# Fitting an antibody to a streptococcal DUF6429 protein

The target was a DUF6429 family protein from a Streptococcus species, or possibly one domain of that protein. The site spanned helices, strands and loops, mixing acidic side chains with hydrophobic patches.

Target sequence: MVKRSAEQAQLDLTLALMYLNRFRERLPKSWGDVKAPYQSWKDYDFDVINQLDEDALIYQSSHRAKYITLTEDGIARAKAILSELEIEDFDF

Starting antibody Fv: VH: EVQLQESGPGLVQPSQSLSITCTVSGFSLSSYAVHWVRQSPGKGLEWLGVIYSQGTEAYNAAFISRLSISKDNSKSQVFFKMNSLQTNDTAIYFCVRMLKSSLSLAYWGQGTLVTVSA VL: DVLMTQTPLSLPVSLGDQASISCRSSQTLILGDGDSFLEWYLQKPGQSPKLLIYKVSNRASGVPDRFSGSGSGTDFTLKISRVEAADLGVYYCFQSVHSPRTFGGGTKLEIK

Here is the predicted structure of the unmutated complex.
């Protein structure tokens, strides 16, 4: 495993944790198979959140929003980090 | 002023590798992702992949087996390498910086034409 | 992959006409609190694409107000209220919500 800087690790581990702590709004069953995007609460360092948002690995609708949304890129990156760390992935 | 400029070989023979260098100015590669897009007559505009600010990459699944992207932040350069070129890889190749708040490809290089000819 | 279907493929106009270009996506383009992420680009001959519209209806810096975007769900429209010579070229819609990011096939705006 290639060593990463502390700054890179903070970004990677925070993104992986956002994924592990993800949640999804329940949508009315009358909407069929439409699924809400995955989200995570903003319980993390704001500079880290802002850099992940800058890379489009997450999306924040405003700096004042209480949560972020995981993008498909962010989910894919989080899964790669989990795999590298040998952490089991899961579905709801 | 944000600028990106691609430098490539022009002509490549089939089965050989393509290397393109994107030189950027007006922003730091340590703070912004850089994307790669190509434009070809057969497939139009195609997104190929990205290198994130922290140096990891993601690729379009159609290209993942033969594409690698890397960078040198201190030189403000992003490197694109694609192996096993065929004639349908003939395209204009662009490096692009995203505008974060809109998830849009706001800053494009001029593009470099790569022709794959037997 | 999300298919982005543009119509028409070619749109001949006279200068001063209104032009309307359609883009349909095979999936919804919603991210976050109901924001839709559909972009429009103009590529003039010999140039790189330039961003015109982001998030469906927001004009990029320097884009004149005769350009307007609208739409929701999977159906999106770009309108040009009074076509000028500088508006000629190929228009592309683009989505960045789903991986891989995908472009429409293009609509060529040209003089009759």
């Amino acid at each position: 495993m290639v060593k990463r800087s502390a700054e890179q690790a903070q970004l990677d581990l925070t993104l992986a944790l956002m994924y592990l702590n993800r949640f999804r709004e329940r949508l009315p069953k009358s909407w069929g198979d439409v699924k809400a995007p995955y989200q995570s609460w903003k319980d993390y360092d704001f500079d880290v959140i802002n850099q992940l948002d800058e890379d489009a690995l997450i999306y924040q609708s405003s700096h004042r929003a209480k949560y972020i949304t995981l993008t498909e890129d962010g989910i894919a990156r989080a899964k790669a980090i989990l795999s590298e760390l040998e952490i089991e992935d899961f579905d709801f | 002023e944000v600028q990106l400029q691609e430098s490539g070989p022009g002509l490549v023979q089939p089965s050989q590798s393509l290397s393109i260098t994107c030189t950027v100015s007006g922003f730091s590669l340590s703070s912004y992702a850089v994307h790669w897009v190509r434009q070809s007559p057969g497939k139009g505009l195609e997104w190929l992949g990205v290198i994130y600010s922290q140096g990891t990459e993601a690729y379009n699944a159609a290209f993942i087996s033969r594409l690698s992207i890397s960078k040198d932040n201190s030189k403000s350069q992003v490197f694109f390498k694609m192996n096993s070129l065929q004639t349908n890889d003939t395209a204009i190749y662009f490096c692009v910086r995203m505008l974060k708040s809109s998830l849009s490809l706001a800053y494009w290089g001029q593009g470099t034409l790569v022709t794959v000819s037997a | 992959d999300v298919l982005m279907t543009q119509t028409p493929l070619s749109l001949p106009v006279s200068l001063g006409d209104q032009a309307s270009i359609s883009c349909r996506s095979s999936q919804t383009l919603i991210l976050g609190d109901g924001d839709s992420f559909l972009e429009w680009y103009l590529q003039k001959p010999g140039q790189s694409p330039k961003l015109l519209i982001y998030k469906v209806s927001n004009r990029a810096s320097g884009v004149p107000d005769r350009f307007s975007g609208s739409g929701s769900g999977t159906d999106f429209t770009l309108k040009i209220s009074r076509v000028e010579a500088a508006d000629l070229g190929v228009y592309y819609c683009f989505q960045s919500v789903h991986s891989p990011r995908t472009f429409g096939g293009g609509t060529k705006l040209e003089i009759k």

Antibody residues are marked HC (heavy chain) or LC (light chain) and numbered sequentially along each chain; unmarked residues belong to the target. All structures and outcomes here were predicted by a model, and none was measured. At each step, a script mutated the parent sequence, meaning the best design so far.

## The light-chain loops and CDR-H2

Step 1 changed LC Leu31 to Val, LC Asp35 to His and LC Ser99 to Lys, and scored far below the parent sequence. LC Leu31 had rested against Tyr59 and Thr71, while LC Asp35 had hydrogen-bonded to Tyr59 and the LC Ser99 backbone to Glu72. The variant could not be placed reliably, leaving the cause open.

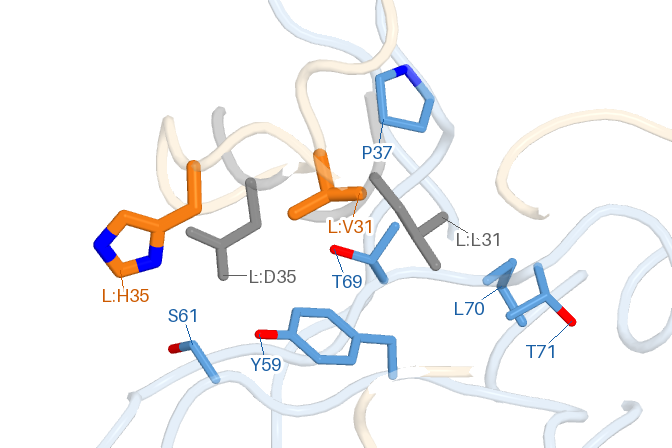
LC Leu31 to Val and LC Asp35 to His near Tyr59 and Thr71, with old side chains gray, new ones orange and target residues blue. These views use one predicted model apiece and draw its polar contacts as dashes; a bond that most other predictions lack is treated as absent in the text.

Step 2, HC Ser31 to Phe, HC Tyr52 to Ala and HC Leu103 to Asp, also scored far below. The original residues had met Gln51, the Asp55/Leu57 patch and Ala56, respectively. No dependable pose emerged, though losing packing and adding negative charge may both have hurt.

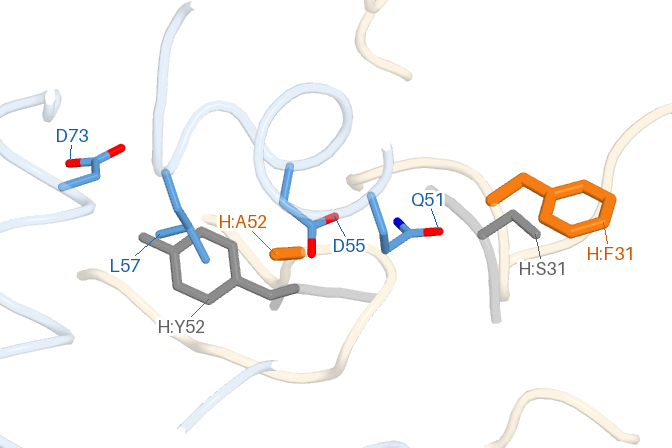
HC Tyr52 to Ala and HC Ser31 to Phe, overlaid on the parent's pose near Gln51, Asp55 and Leu57.

HC Tyr52 to Trp, alone in step 3, scored far below the parent sequence. The larger ring still lay against Asp55 and Leu57 and also reached Asp73 and Arg77. Perhaps it covered these charged groups without adequately replacing the water around them.

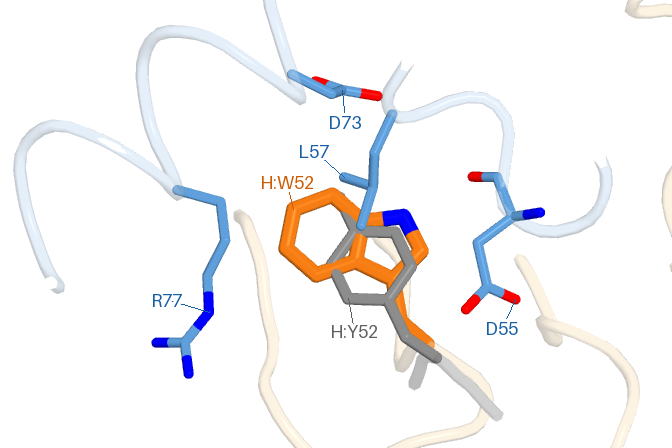
HC Tyr52 to Trp beside Asp55, Leu57, Asp73 and Arg77.

Step 4 combined HC Tyr52 to Arg, HC Ser101 to Leu and LC Ser99 to Thr, and scored above the parent sequence. HC Arg52 preserved the packing against Asp55 and Leu57 while bringing positive charge to an acidic patch. HC Leu101 settled against Tyr59, which serine had only grazed. LC Thr99 kept the backbone hydrogen bond to Glu72 and added a bond to Asp73. Any of these could have helped, and all three were carried forward.

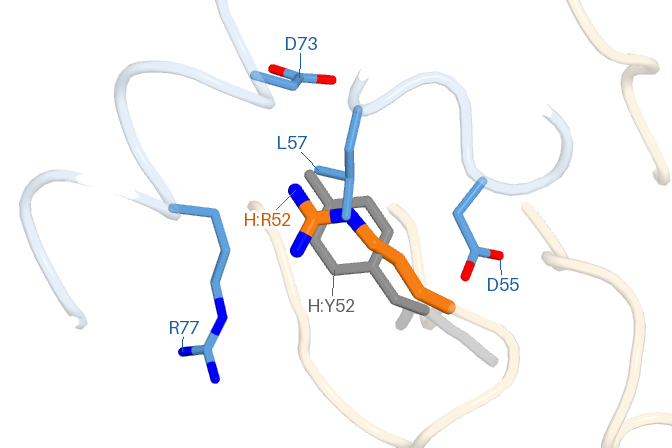
HC Tyr52 to Arg beside Asp55, Leu57 and Asp73.

## Around Glu54 and Tyr59

In step 5, HC Leu99 to Glu, LC Gly32 to Thr and LC His98 to Asn scored far below the new parent. HC Leu99 had skimmed Glu54, LC Gly32 had lain near Tyr59, and LC His98 had hydrogen-bonded to Glu72. Repulsion from Glu54 was one possible cause, but the pose was too uncertain to tell.

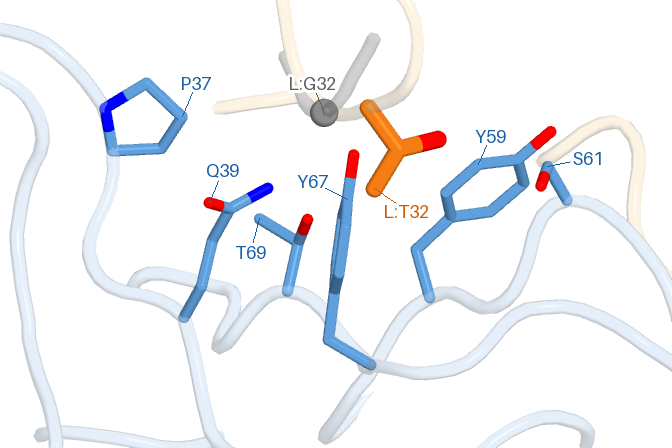
LC Gly32 to Thr near Pro37, Gln39, Tyr59 and Thr69.

Step 6 took HC Tyr32 to Glu, HC Arg52 to His and LC Asp35 to Ser, scoring far below the parent sequence. It replaced a ring against Glu54 with a like charge, largely neutralized the side chain beside Asp55, and shortened a hydrogen-bond partner of Tyr59. The new contacts could not be reliably modelled.

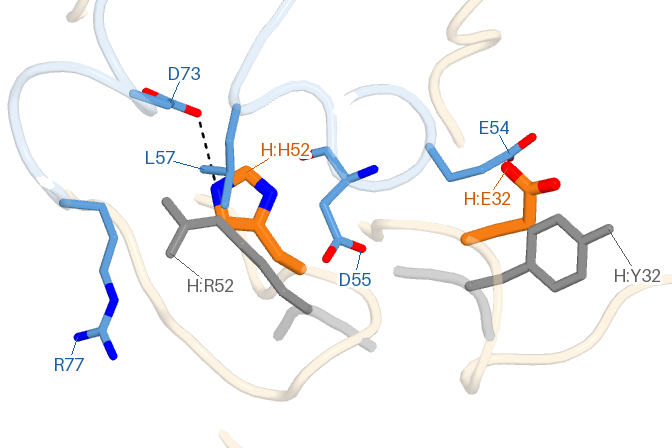
HC Arg52 to His and HC Tyr32 to Glu near Glu54, Asp55 and Leu57.

With HC Leu103 to Met, step 7 scored about level with the parent sequence. Neither side chain touched the target consistently, and leucine stayed.

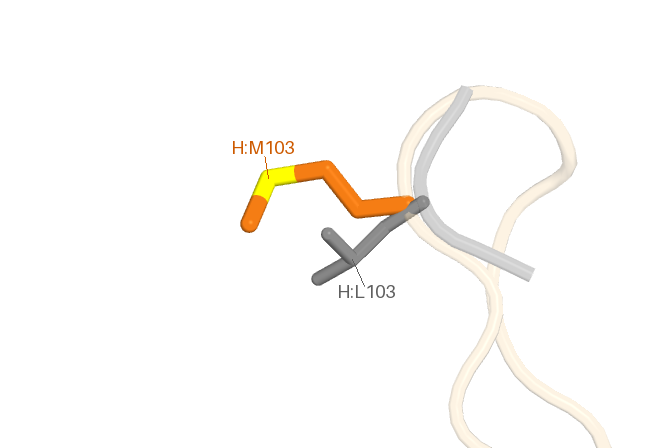
HC Leu103 to Met, with no target residue close enough to draw.

Step 8 introduced HC Ser31 to Asp, HC Gln54 to Leu and LC Lys55 to Tyr, and scored far below. In the parent, the HC Ser31 backbone had bonded to Gln51, HC Gln54 had leaned on Gln8 and Leu11, and LC Lys55 had brushed Tyr59. The variant had no trustworthy pose; its more negative charge may have suited the acidic site poorly.

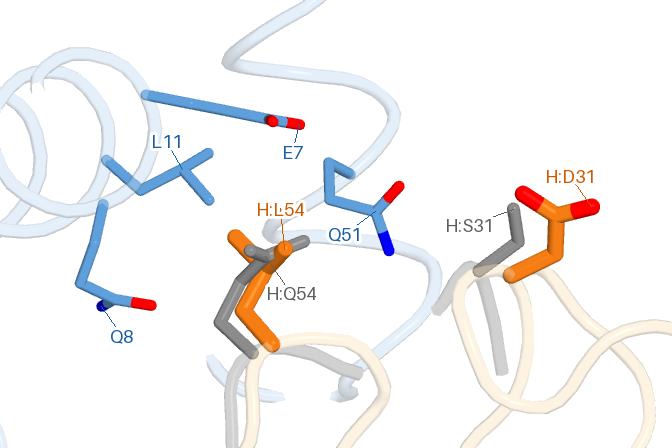
HC Gln54 to Leu and HC Ser31 to Asp, overlaid on the parent's pose near Gln8, Leu11 and Gln51.

## CDR-L1 and CDR-H1

Step 9 changed only LC Ile30 to Tyr and scored above the parent sequence. Isoleucine had made no lasting contact, whereas tyrosine nestled against Glu25, Leu27, Trp31 and Pro37 and hydrogen-bonded to Glu25. A ring with a polar tip plausibly suited this hydrophobic patch with its acidic edge. Although LC Asp33 lost its bond to Tyr67, its backbone gained one to Glu25. The mutation was kept.

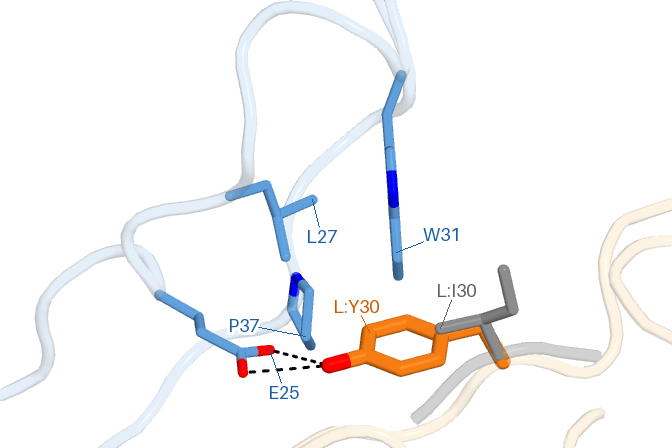
LC Ile30 to Tyr beside Glu25, Leu27, Trp31 and Pro37.

HC Ser31 to Asn, HC Ala33 to Tyr and HC Arg52 to Tyr made up step 10, which scored far below the updated parent. HC Tyr33 bonded to the backbone of Asp55, which alanine had hardly reached, and HC Tyr52 left Asp55 and Leu57 to bond with Asp73. However, the antibody shifted: HC residue 31 lost Gln51, and HC Ser53 lost bonds to Gln51 and Asp55. Those losses may have outweighed the gains.

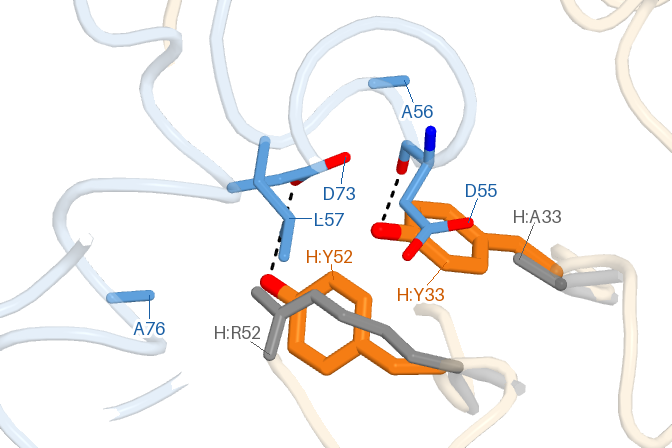
HC Arg52 to Tyr and HC Ala33 to Tyr near Asp55, Leu57 and Asp73, with the parent overlaid on the new pose.

Step 11 brought HC Tyr32 to Ser, HC Leu103 to Met and LC Phe37 to Met, and scored above the parent sequence. HC Ser32 gave up the packing on Glu54, LC Met37 took over the ring's contact with Tyr59, and HC Met103 still had no stable partner. Elsewhere, HC Arg52 formed a salt bridge with Asp73 and HC Leu101 reached Ala56, although HC Lys100 lost its salt bridge to Asp53. Removing the rings may have let the loops settle differently, but neither removal was tested alone. All three mutations joined the parent sequence.

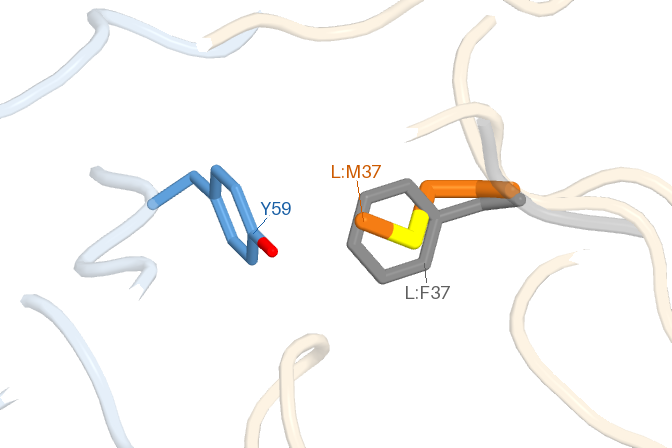
LC Phe37 to Met beside Tyr59.

## The acidic helices and the CDR-L1 tip

Step 12, HC Ser53 to Tyr, LC Gly34 to Asp and LC Thr99 to Arg, scored far below that parent. HC Tyr53 traded serine's side-chain hydrogen bonds to Gln51 and Asp55 for packing, while LC Asp34 remained peripheral. LC Arg99 formed a salt bridge with Asp73, but HC Arg52 lost its own, suggesting that the arginines competed.

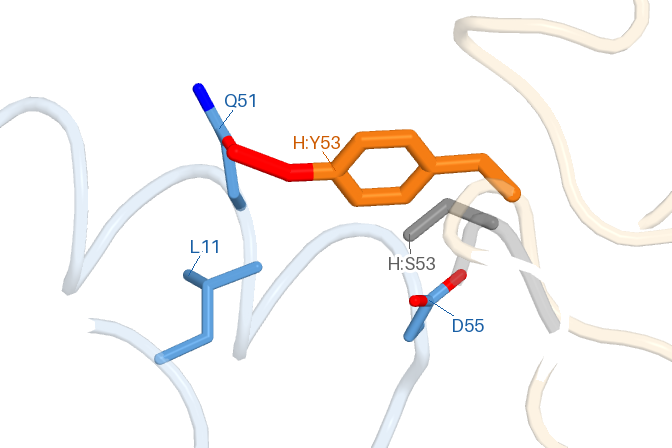
HC Ser53 to Tyr beside Leu11, Gln51 and Asp55.

In step 13, LC Gly32 to Tyr scored below the parent sequence. The ring pressed against Gln39 and Tyr59, where glycine had made little contact. Yet LC Asp33 lost its hydrogen bond to Gln39 and HC Arg52 its salt bridge, so the bulk probably disturbed the wider fit.

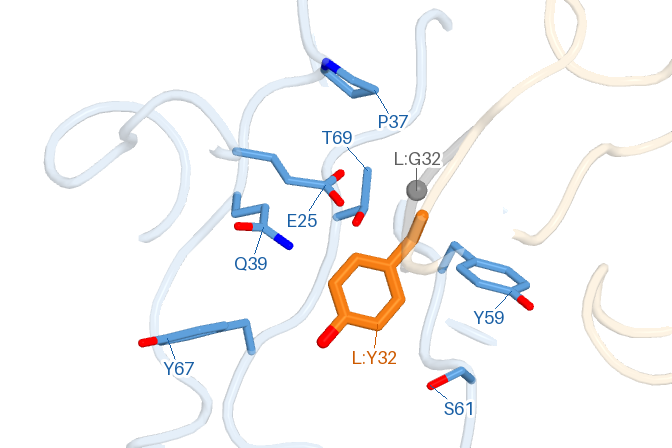
LC Gly32 to Tyr near Gln39, Tyr59 and Ser61.

Step 14 changed HC Arg52 to Tyr, HC Leu101 to Ile and LC Asp33 to Asn, and scored far below. HC Tyr52 offered Asp73 a hydrogen bond in place of the salt bridge. HC Ile101, branching closer to the backbone than leucine, lost Ala56 and Tyr59. LC Asn33 retained its hydrogen bonds and removed a like charge near Glu25, but any benefit was apparently outweighed.

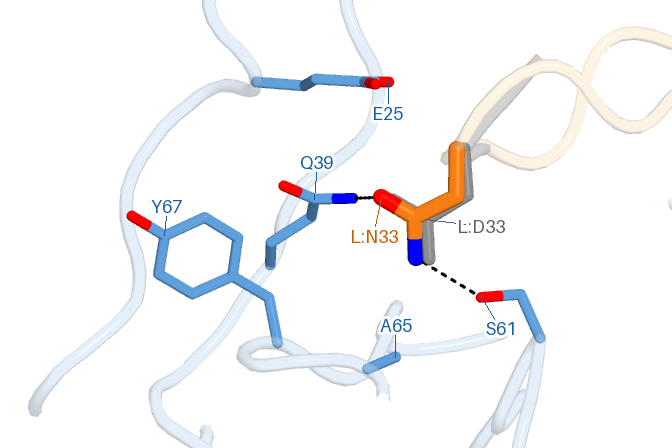
LC Asp33 to Asn near Glu25, Gln39 and Ser61.

LC Tyr30 to Leu, LC Asp33 to Glu and LC Asp35 to Glu, together in step 15, scored far below the parent sequence. LC Leu30 lost hold of the Trp31 patch, and the longer LC Glu33 kept its bond to Ser61 but lost Glu25 and Gln39. LC Glu35 preserved its Tyr59 contacts, making the other mutations likelier culprits. The HC Arg52 salt bridge also disappeared.

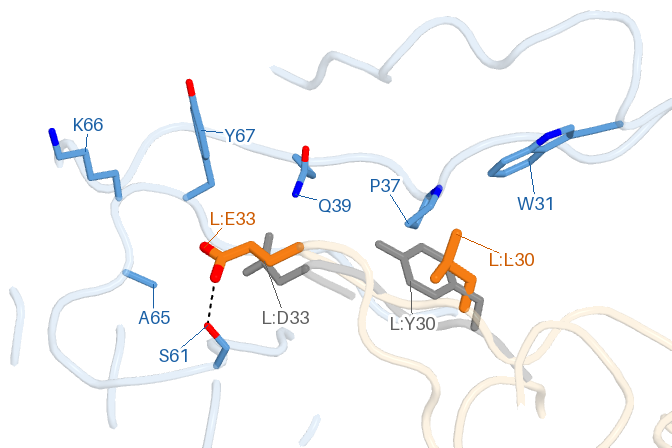
LC Asp33 to Glu and LC Tyr30 to Leu near Trp31, Pro37, Gln39 and Ser61.

Step 16 combined HC Arg52 to Trp, HC Leu101 to Val and LC Tyr30 to Phe, scoring far below the parent sequence. Both new rings maintained packing, but HC Trp52 could not form the Asp73 salt bridge and LC Phe30 lacked the hydroxyl for Glu25. The shorter HC Val101 lost Ala56 and Tyr59. These effects could not be separated.

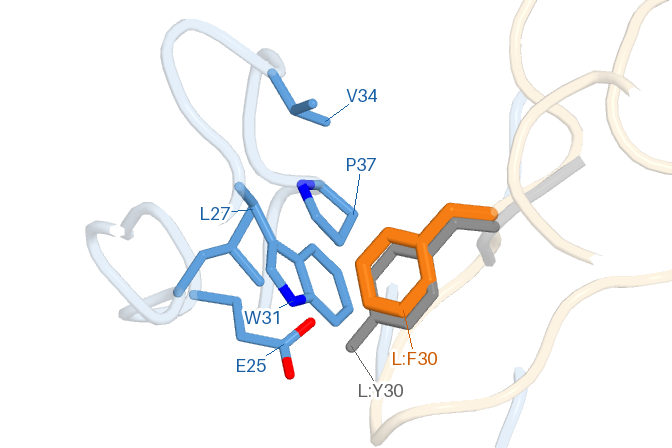
LC Tyr30 to Phe beside Glu25, Leu27, Trp31 and Pro37.

## The interface as a whole

The best design came from step 11 and scored far above the start, with a confidently predicted interface. It carried HC Ser32, HC Arg52, HC Leu101, HC Met103, LC Tyr30, LC Met37 and LC Thr99.

Final sequence: VH: EVQLQESGPGLVQPSQSLSITCTVSGFSLSSSAVHWVRQSPGKGLEWLGVIRSQGTEAYNAAFISRLSISKDNSKSQVFFKMNSLQTNDTAIYFCVRMLKLSMSLAYWGQGTLVTVSA VL: DVLMTQTPLSLPVSLGDQASISCRSSQTLYLGDGDSMLEWYLQKPGQSPKLLIYKVSNRASGVPDRFSGSGSGTDFTLKISRVEAADLGVYYCFQSVHTPRTFGGGTKLEIK

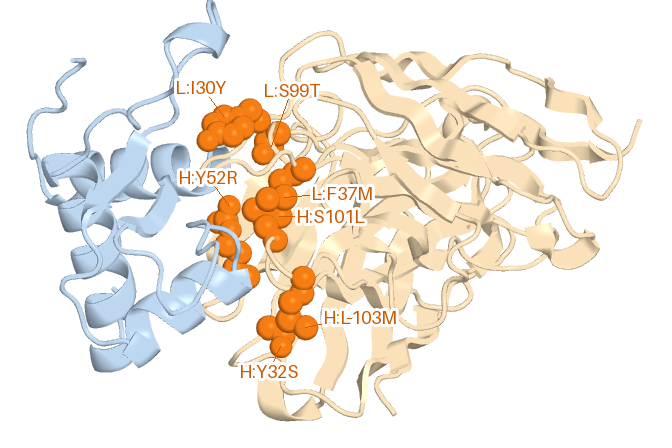
The final complex, with the target pale blue, the antibody pale orange and side chains that differ from the start as orange spheres.

On the heavy chain, the predictions favored polar partners for the acidic helices: HC Arg52 for Asp73, and a small hydrogen-bonding HC Ser53 for Gln51 and Asp55. Beside them, hydrophobic HC Leu101 covered Ala56 and Tyr59, which isoleucine and valine missed. These preferences were inferred from combined mutations.

On the light chain, LC Tyr30 gave the only gain traced to a single mutation, offering a ring to the Trp31 patch and a hydroxyl to Glu25. The favored design also kept LC Gly32 small, bonded LC Asp33 to Gln39 and Ser61, surrounded Tyr59 with LC Leu31, LC Asp35 and LC Met37, and met Glu72 and Asp73 with polar LC His98 and LC Thr99.

The predictions disfavored tryptophan at HC 52 and tyrosine at LC 32, and every combination that added an acidic residue scored far below its parent. Extra bulk was favored where it reached an unused patch, and disfavored where it came at the cost of the polar contacts with Gln51, Asp55 or Asp73.